# Antibody variants against a bacterial calcium-binding protein

Our target is a bacterial calcium-binding protein: MGMLGKAELEAMIDEATVDAYNEDEQLTGLLTMLQENLDVPFTTAVLGVEVTVRGVDLTPGGQIVALCSRGSIRQSIEILELPLPTPAPEGAEWIDAYRHWAG

Our starting binder is an antibody Fv: VH: QVQLVQSGAEVKKPGSSVKVSCKASGGSFIIYALSWVRQAPGQGLEYLGWIKAIFDRTKYNEKFKGRVTITADKSTSTAYMELSSLRSEDTAVYYCARLLGSGPYSPRRFAYWGQGTMVTVSS VL: DVVMTQSPLSLPVTLGQPASISCRSSQSLDLESGNTRFYWFQQRPGQSPRRLIYKVSNRDSGVPDRFSGSGSGTDFTLKISRVEAEDVGVYYCMQRLQSLYTFGQGTKLEIK

Backbone model:
Amino acid sequence: MGMLGKAELEAMIDEATVDAYNEDEQLTGLLTMLQENLDVPFTTAVLGVEVTVRGVDLTPGGQIVALCSRGSIRQSIEILELPLPTPAPEGAEWIDAYRHWAG
Amino acid sequence: QVQLVQSGAEVKKPGSSVKVSCKASGGSFIIYALSWVRQAPGQGLEYLGWIKAIFDRTKYNEKFKGRVTITADKSTSTAYMELSSLRSEDTAVYYCARLLGSGPYSPRRFAYWGQGTMVTVSS
Amino acid sequence: DVVMTQSPLSLPVTLGQPASISCRSSQSLDLESGNTRFYWFQQRPGQSPRRLIYKVSNRDSGVPDRFSGSGSGTDFTLKISRVEAEDVGVYYCMQRLQSLYTFGQGTKLEIK
């Protein structure tokens, strides 16, 4: 994955948030891009434990989370705190755009 | 308004190559995966592959891996699909398309298709 | 790879009557929270395809509400509650699990 510059990230954000009139609508737009573009499922390690990311969602409090599982255990992890595998899953550039938008 | 405009029809001999262009206007070219899909006469849709121009990253249908090459020129907002070692079975309309683009806000939710490029392979 | 199988392949329908098109995948397409990557496309005679339904059941803007999608796992359905003349064409399902896109064979809808 190449390094994205500020201009490219802002263009991605502008595309994701077209016609959005407030931050809640902007967040919905970024969530939609993640749901469309992030390849799931994928595995990653959290504190040395392998988990499977099965998707992304939005919490009632306005956080985009990764929906993680390990066996029968289910847990949401804020997407911006999720360690990514190497190589990153296809579509992970939208996590970078979300990070840039959130500041 | 997003628009995908493709190059004109081609007539080719078996064993040769064809390169079809797809120029994007009215929307962001480099952000979305741009896909190539073909349709033989009277037949269904068959996926070839995609490119994300921002990373020059591609993914191909394994059936065509080795014969299909998808590239992009960001400065002209133009993608290209080249198919080599042509056979009569490759006679089809070739479409470029943005198949993704969902969300709550209208223009960004639509999938967009080019007008198609007829490629005829005949001896 | 995921194989998408449509039935029927030919669907003659009386104008004003309902129509139903089935699509079955060779493996489950289930993802969480209604984010199953399953789509319906329509191709009218002589035209490029257009997307009708995204994520199983969501209509694209401008698609009449007589079109509805449903399903989960391996079984998906497109329904048209009252077929109109403009609905003539070929309907394709598509999946894109793991960014691997495959189409069904198509269902040709005709007015009988």
């Amino acid at each position: 994955m190449g390094m994205l510059g500020k201009a490219e990230l802002e263009a991605m954000i502008d595309e994701a948030t077209v016609d959005a009139y407030n931050e809640d609508e902007q967040l919905t737009g970024l969530l939609t891009m993640l749901q469309e573009n992030l390849d799931v499922p994928f595995t990653t390690a959290v504190l040395g434990v392998e988990v499977t990311v099965r998707g992304v969602d939005l919490t009632p409090g306005g956080q985009i989370v990764a929906l993680c599982s390990r066996g029968s255990i289910r847990q949401s992890i804020e997407i911006l705190e999720l360690p990514l595998p190497t190589p990153a899953p296809e579509g992970a550039e939208w996590i970078d755009a979300y990070r840039h938008w959130a500041g | 308004q997003v628009q995908l405009v493709q190059s004109g029809a081609e007539v080719k001999k078996p064993g040769s190559s064809v390169k079809v262009s797809c120029k994007a206007s009215g929307g962001s070219f480099i952000i979305y995966a741009l896909s190539w899909v073909r349709q033989a006469p009277g037949q269904g849709l068959e996926y070839l592959g995609w490119i994300k121009a921002i990373f020059d990253r591609t993914k191909y249908n394994e059936k065509f891996k080795g014969r299909v090459t998808i590239t992009a020129d960001k400065s002209t907002s133009t993608a290209y699909m080249e198919l080599s070692s042509l056979r009569s079975e490759d006679t089809a309309v070739y479409y470029c398309a943005r198949l993704l683009g969902s969300g709550p806000y209208s223009p960004r939710r639509f999938a967009y298709w080019g007008q198609g490029t007829m490629v005829t392979v005949s001896s | 790879d995921v194989v998408m199988t449509q039935s029927p392949l030919s669907l003659p329908v009386t104008l004003g009557q309902p129509a139903s098109i089935s699509c079955r995948s060779s493996q489950s397409l289930d993802l969480e929270s209604g984010n199953t990557r399953f789509y319906w496309f329509q191709q009218r005679p002589g035209q490029s395809p257009r997307r009708l339904i995204y994520k199983v059941s969501n209509r694209d803007s401008g698609v009449p509400d007589r079109f509805s999608g449903s399903g989960s796992g391996t079984d998906f359905t497109l329904k048209i509650s009252r077929v109109e003349a403009e609905d003539v064409g070929v309907y394709y399902c598509m999946q894109r699990l793991q960014s691997l896109y495959t189409f069904g064979q198509g269902t040709k809808l005709e007015i009988k």

The site is largely helical and acidic, with carboxylates such as Glu15, Glu36, Asp39, Glu90 and Glu93 alongside hydrophobic Met12, Met33 and Trp94. Antibody residues are labelled heavy-chain or light-chain and numbered sequentially along each chain; unlabelled residues are the target's.

Every structure, and every gain, loss or tie we discuss, is a computational estimate rather than a measurement. Each round is compared with the best design so far, the reference.

## Round 1: heavy-chain F55L, light-chain K55R

Heavy-chain Phe55, in CDR-H2, rests against Met1, Leu4 and Glu93, while light-chain Lys55 grazes Gln35 and Glu36. Together, these substitutions are predicted to strengthen binding, and we carry both forward.

The leucine keeps Leu4 and Glu93; the arginine hydrogen-bonds to Gln35 and salt-bridges Glu36. Those polar contacts may help, but neither substitution is tested alone.

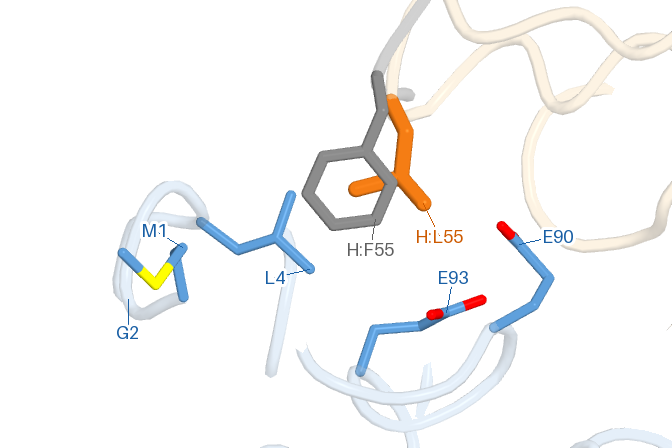
Heavy-chain F55L, old side chain gray and new orange, with target Met1, Leu4 and Glu93 in blue. Only one of the repeated predictions is pictured each time, with dashes for its possible hydrogen bonds; the text goes by what most predictions agree on, which may be fewer bonds.

## Round 2: heavy-chain K52S

Heavy-chain Lys52 bridges Glu90 and Glu93. We evaluate serine here, and it hurts predicted binding badly. No reliable complex emerges, plausibly because a short, neutral side chain cannot pair with those acids.

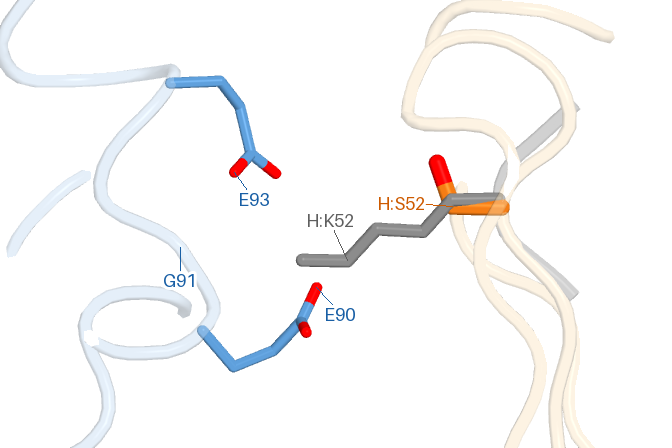
Heavy-chain K52S, overlaid on the reference pose, with target Glu90 and Glu93.

## Round 3: heavy-chain R108N

In CDR-H3, heavy-chain Arg108 lies against Val18. The prediction for asparagine: much weaker than the reference. The antibody's placement becomes uncertain; arginine's reach, or its charge near an acidic surface, may matter.

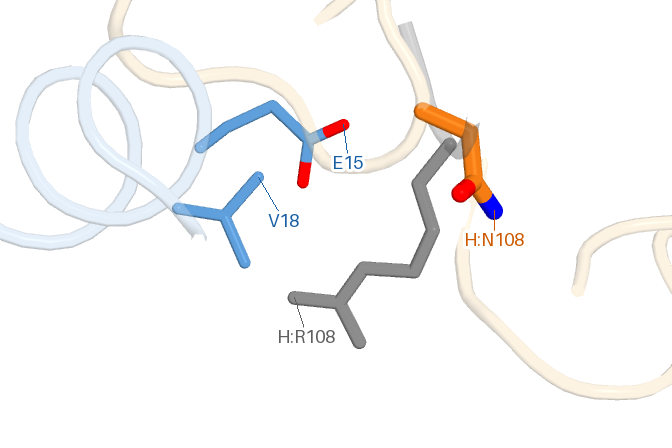
Heavy-chain R108N, overlaid on the reference pose, with target Glu15 and Val18.

## Round 4: heavy-chain Y105S

Heavy-chain Tyr105 covers Asp19, Glu25 and Thr28. Serine in its place is predicted to weaken binding. It makes no lasting contact, suggesting that the large ring is what spans this patch.

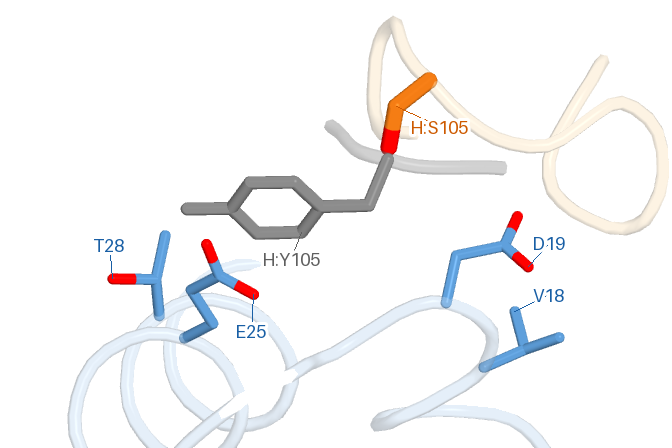
Heavy-chain Y105S with target Asp19, Glu25 and Thr28.

## Round 5: heavy-chain L55H/L100Y, light-chain R96E

Heavy-chain Leu55 touches Leu4 and Glu93, and heavy-chain Leu100 touches Glu36. Light-chain Arg96 engages Asp39 and the Asn37 backbone. On evaluation, the trio sharply hurts predicted binding.

The histidine makes only glancing contact, the tyrosine adds Asn37, and the glutamate disengages. Repulsion from Asp39 is a likely contributor, though we cannot separate the three.

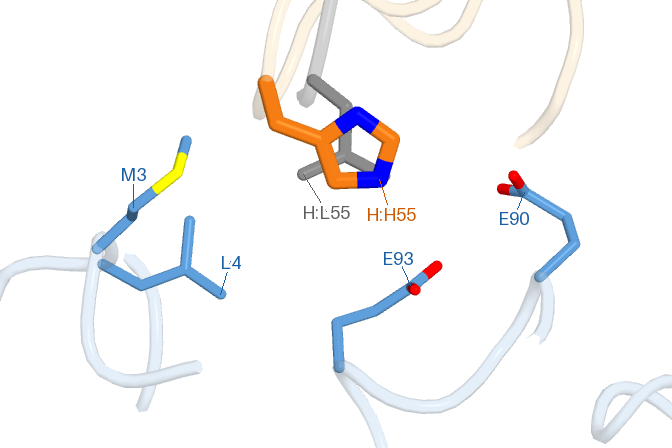
Heavy-chain L55H with target Leu4, Glu90 and Glu93.

## Round 6: heavy-chain Y32H/K52G

Heavy-chain Tyr32 hydrogen-bonds to Glu15 and touches Met33; heavy-chain Lys52 pairs with Glu90 and Glu93. Computed binding comes out far below the reference, with no dependable pose. Given round 2, losing the lysine could suffice, so the histidine's effect remains unknown.

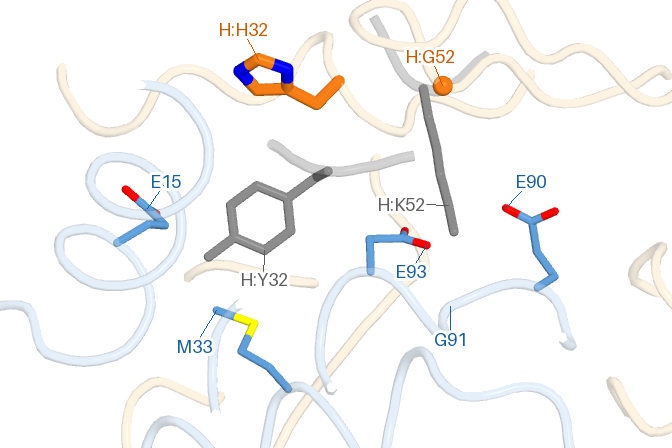
Heavy-chain Y32H/K52G, overlaid on the reference pose, with target Glu15, Met33, Glu90 and Glu93.

## Round 7: heavy-chain G103L

Heavy-chain Gly103, in CDR-H3, just brushes Thr32. Leucine here is predicted to strengthen binding, and it joins the reference.

The new side chain settles against Ala16, Gly29 and Met33, and heavy-chain Tyr105 gains hydrogen bonds to the Ala16 and Val18 backbone. Leucine probably buries nonpolar surface that glycine leaves uncovered.

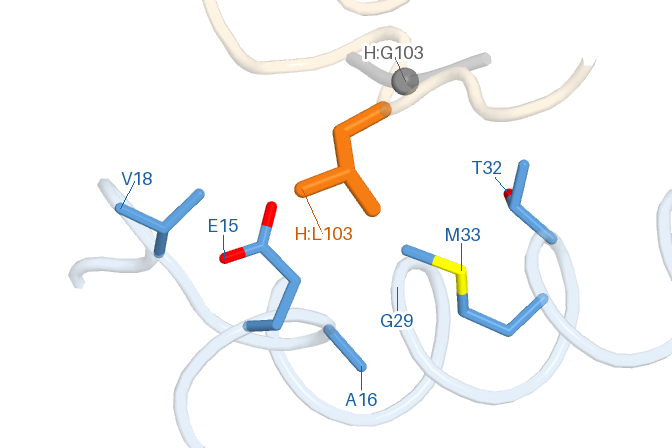
Heavy-chain G103L with target Ala16, Gly29, Thr32 and Met33.

## Round 8: heavy-chain I31D, light-chain L31H

Heavy-chain Ile31, in CDR-H1, sits on Ala11, Met12 and Trp94; light-chain Leu31 meets Val40, Pro41 and Arg54. We evaluate the pair, which greatly hurts predicted binding.

The aspartate loses its hold, and the histidine retains only Val40. A carboxylate probably suits the hydrophobic Met12 patch poorly, although both substitutions may contribute.

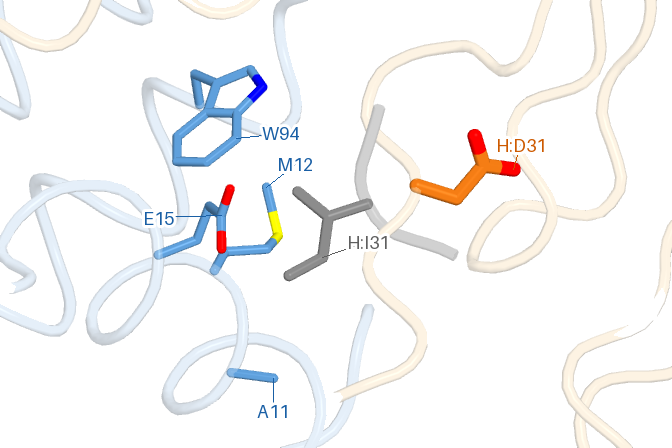
Heavy-chain I31D with target Ala11, Met12 and Trp94.

## Round 9: light-chain L31A/E32N

In CDR-L1, light-chain Leu31 touches Val40, Pro41 and Arg54, while light-chain Glu32 contacts Arg54 and Leu67 and salt-bridges Arg74. The prediction: greatly weakened relative to the reference. No trustworthy pose results, perhaps reflecting lost packing, lost charge pairing, or both.

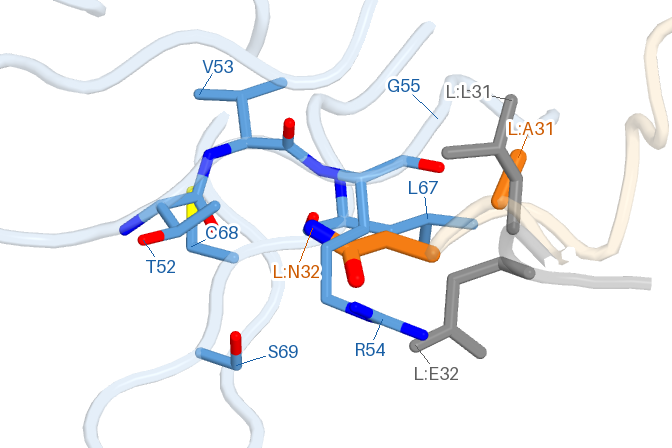
Light-chain L31A/E32N, overlaid on the reference pose, with target Arg54 and Leu67.

## Round 10: heavy-chain G101N/P104D, light-chain N35G

The heavy-chain Gly101 backbone hydrogen-bonds to Glu36, heavy-chain Pro104 rests on Thr28 and Thr32, and light-chain Asn35 bonds to the Val56 backbone. These substitutions are predicted to weaken binding severely. Without a convincing complex, we can only suspect altered loop shape or the added negative charge.

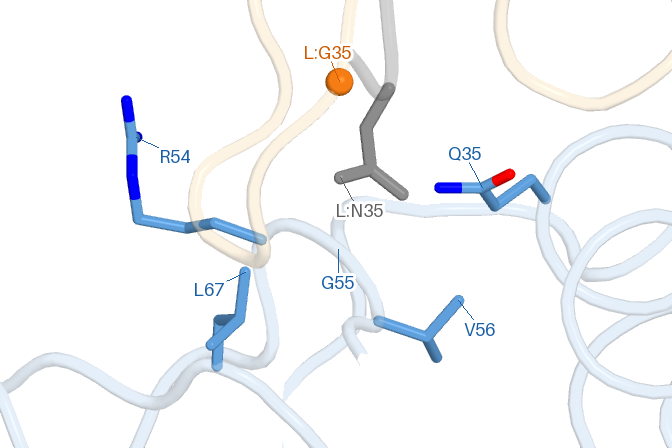
Light-chain N35G, overlaid on the reference pose, with target Gln35, Gly55 and Val56.

## Round 11: heavy-chain I54S, light-chain Q98R

Heavy-chain Ile54 nestles against Leu4, Glu8 and Met12; light-chain Gln98 hydrogen-bonds to the Pro41 backbone. Evaluated together, the substitutions hurt predicted binding. Arginine preserves that bond, whereas serine scarcely reaches the target, making lost hydrophobic packing the likelier cause.

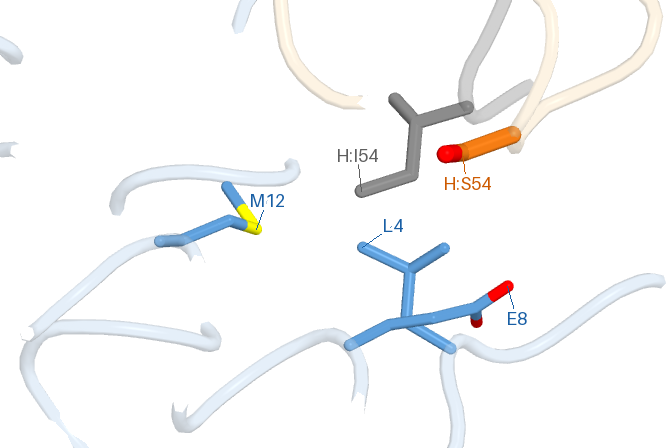
Heavy-chain I54S with target Leu4, Glu8 and Met12.

## Round 12: heavy-chain S28R/L55H

Heavy-chain Ser28 hydrogen-bonds to Glu15, and heavy-chain Leu55 contacts Leu4 and Glu93. Modelled binding is weaker than for the reference.

The arginine gains a salt bridge to Asp14, but the histidine touches only Met1. Both variants carrying this histidine lose its position's Leu4 contact, a possible cost that neither isolates.

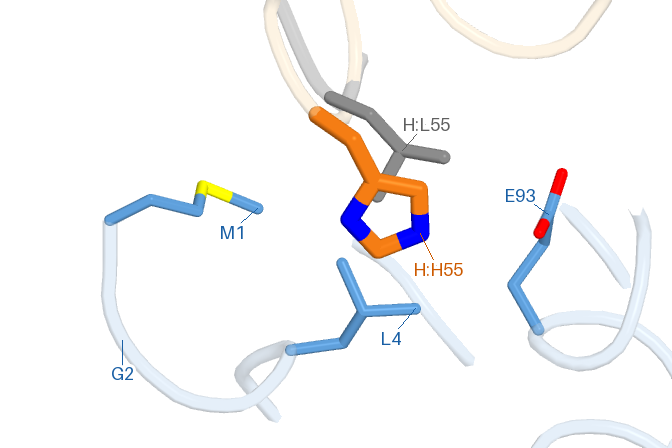
Heavy-chain L55H with target Met1, Leu4 and Glu93.

## Round 13: heavy-chain I31M, light-chain L31W/S99E

Heavy-chain Ile31 covers Ala11, Met12 and Trp94, light-chain Leu31 covers Val40, Pro41 and Arg54, and light-chain Ser99 hydrogen-bonds to Asp39. This combination is expected to weaken binding.

Methionine misses Trp94, tryptophan keeps only Arg54, and glutamate puts a like charge beside Asp39. Any of these could contribute.

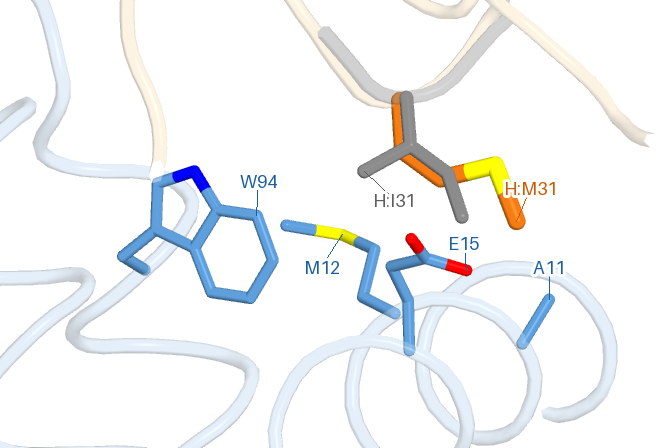
Heavy-chain I31M with target Ala11, Met12 and Trp94.

## Round 14: heavy-chain R57N/G101I

Heavy-chain Arg57 salt-bridges Glu90, and the heavy-chain Gly101 backbone bonds to Glu36. We evaluate both substitutions, and predicted binding suffers. Asparagine offers Glu90 only a hydrogen bond, and isoleucine makes no stable contact, so both anchors appear compromised.

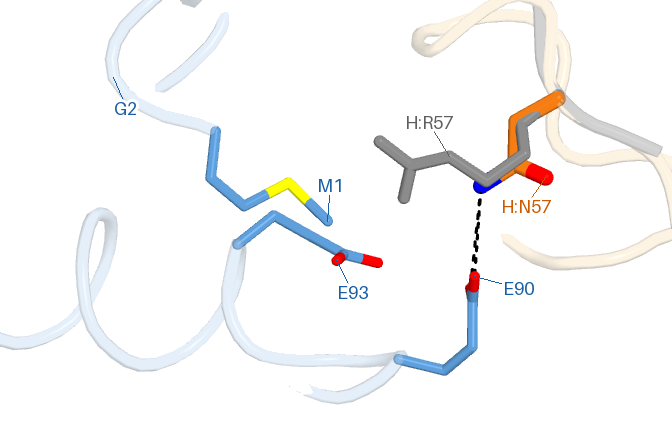
Heavy-chain R57N with target Glu90 and Glu93.

## Round 15: heavy-chain I31V

We return to heavy-chain Ile31, on Ala11, Met12 and Trp94. The prediction for valine: essentially unchanged, so the reference stays. Valine keeps these partners and also touches Glu15, suggesting that a smaller branched hydrophobe suffices.

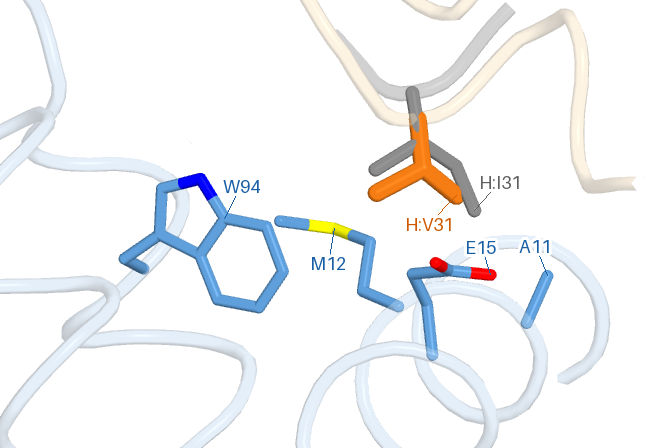
Heavy-chain I31V with target Ala11, Met12, Glu15 and Trp94.

## Round 16: light-chain Y39K

Light-chain Tyr39 hydrogen-bonds to Glu36. Lysine here is predicted to weaken binding, even though it forms a salt bridge with that glutamate. The new pairing may not repay the cost of desolvating a charge and removing the ring.

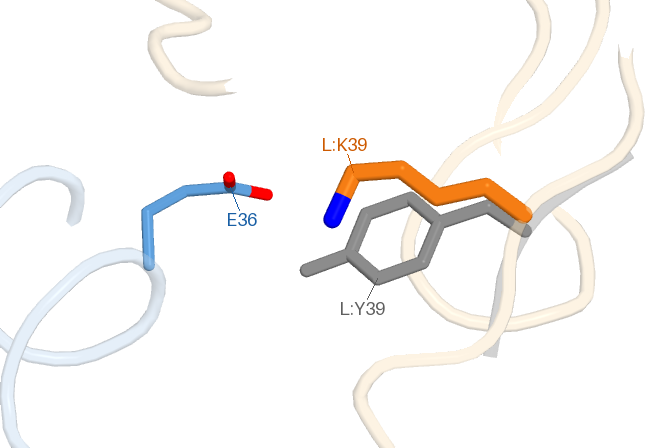
Light-chain Y39K with target Glu36.

## Round 17: heavy-chain L103I, light-chain L31D/R55N

Heavy-chain Leu103 contacts Ala16, Gly29 and Met33. Light-chain Leu31 meets Val40, Pro41 and Arg54, and light-chain Arg55 engages Gln35 and Glu36. On evaluation, the trio helps predicted binding, and all three enter the reference.

Yet isoleucine keeps only Ala16, aspartate skims Val40 and Arg54, and asparagine disengages. Elsewhere, heavy-chain Arg57 gains a salt bridge to Glu93, but the contacts do not readily explain this improvement.

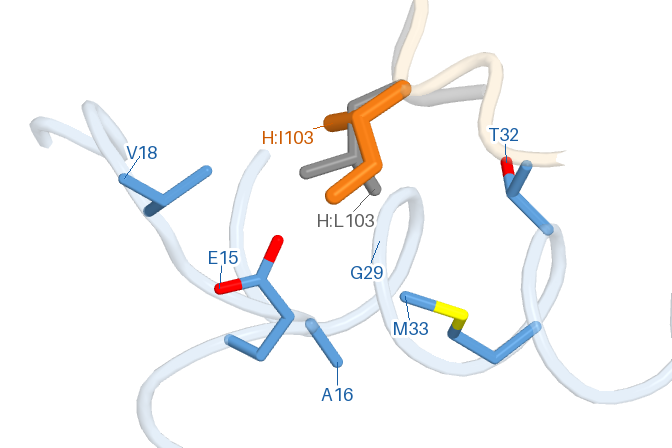
Heavy-chain L103I with target Ala16, Gly29 and Met33.

## Round 18: light-chain E32D

Light-chain Glu32 now touches Arg54 and salt-bridges Arg74. Predicted binding with aspartate is about level with the reference, which we keep. The shorter acid loses Arg74 but gains Leu67 and a backbone hydrogen bond with Arg54, possibly an even trade.

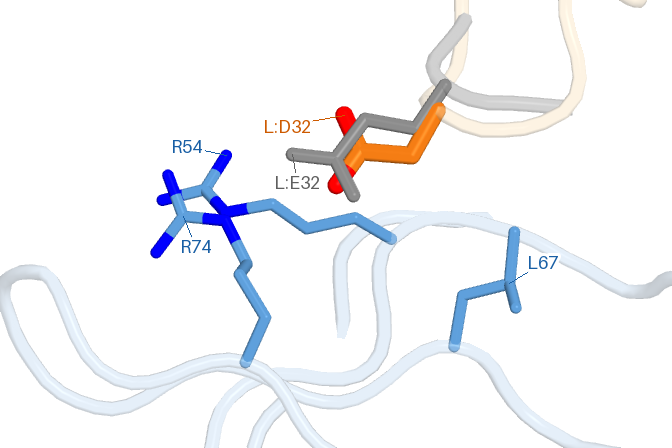
Light-chain E32D with target Arg54, Leu67 and Arg74.

## What this target wants

The best design overall comes from round 17: VH: QVQLVQSGAEVKKPGSSVKVSCKASGGSFIIYALSWVRQAPGQGLEYLGWIKAILDRTKYNEKFKGRVTITADKSTSTAYMELSSLRSEDTAVYYCARLLGSIPYSPRRFAYWGQGTMVTVSS VL: DVVMTQSPLSLPVTLGQPASISCRSSQSLDDESGNTRFYWFQQRPGQSPRRLIYNVSNRDSGVPDRFSGSGSGTDFTLKISRVEAEDVGVYYCMQRLQSLYTFGQGTKLEIK

It differs from the start by heavy-chain F55L/G103I and light-chain L31D/K55N. Its predicted binding is far better, and its interface is modelled with confidence.

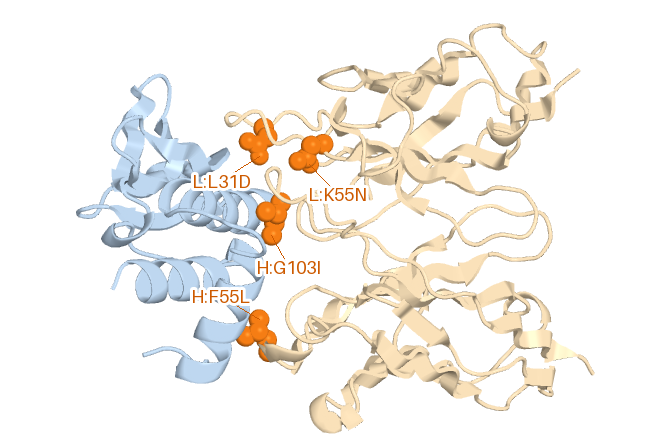
The final complex, target pale blue and antibody pale orange, with side chains that differ from the start as orange spheres.

The predictions favor long, positive side chains at heavy-chain 52, facing Glu90 and Glu93, and heavy-chain 108, beside Val18 and Asp19. They also favor tyrosine at heavy-chain 105 and light-chain 39, and branched hydrophobes at heavy-chain 31 and 103.

With less direct support, they favor aliphatic residues at heavy-chain 54 and 55, arginine at heavy-chain 57 and light-chain 96, glycine at heavy-chain 101, and either acid at light-chain 32.

They argue against trimming the large anchors to small polar residues, placing acids beside Asp39 or on the Met12 patch, and assuming that a new salt bridge will outweigh the contact it replaces.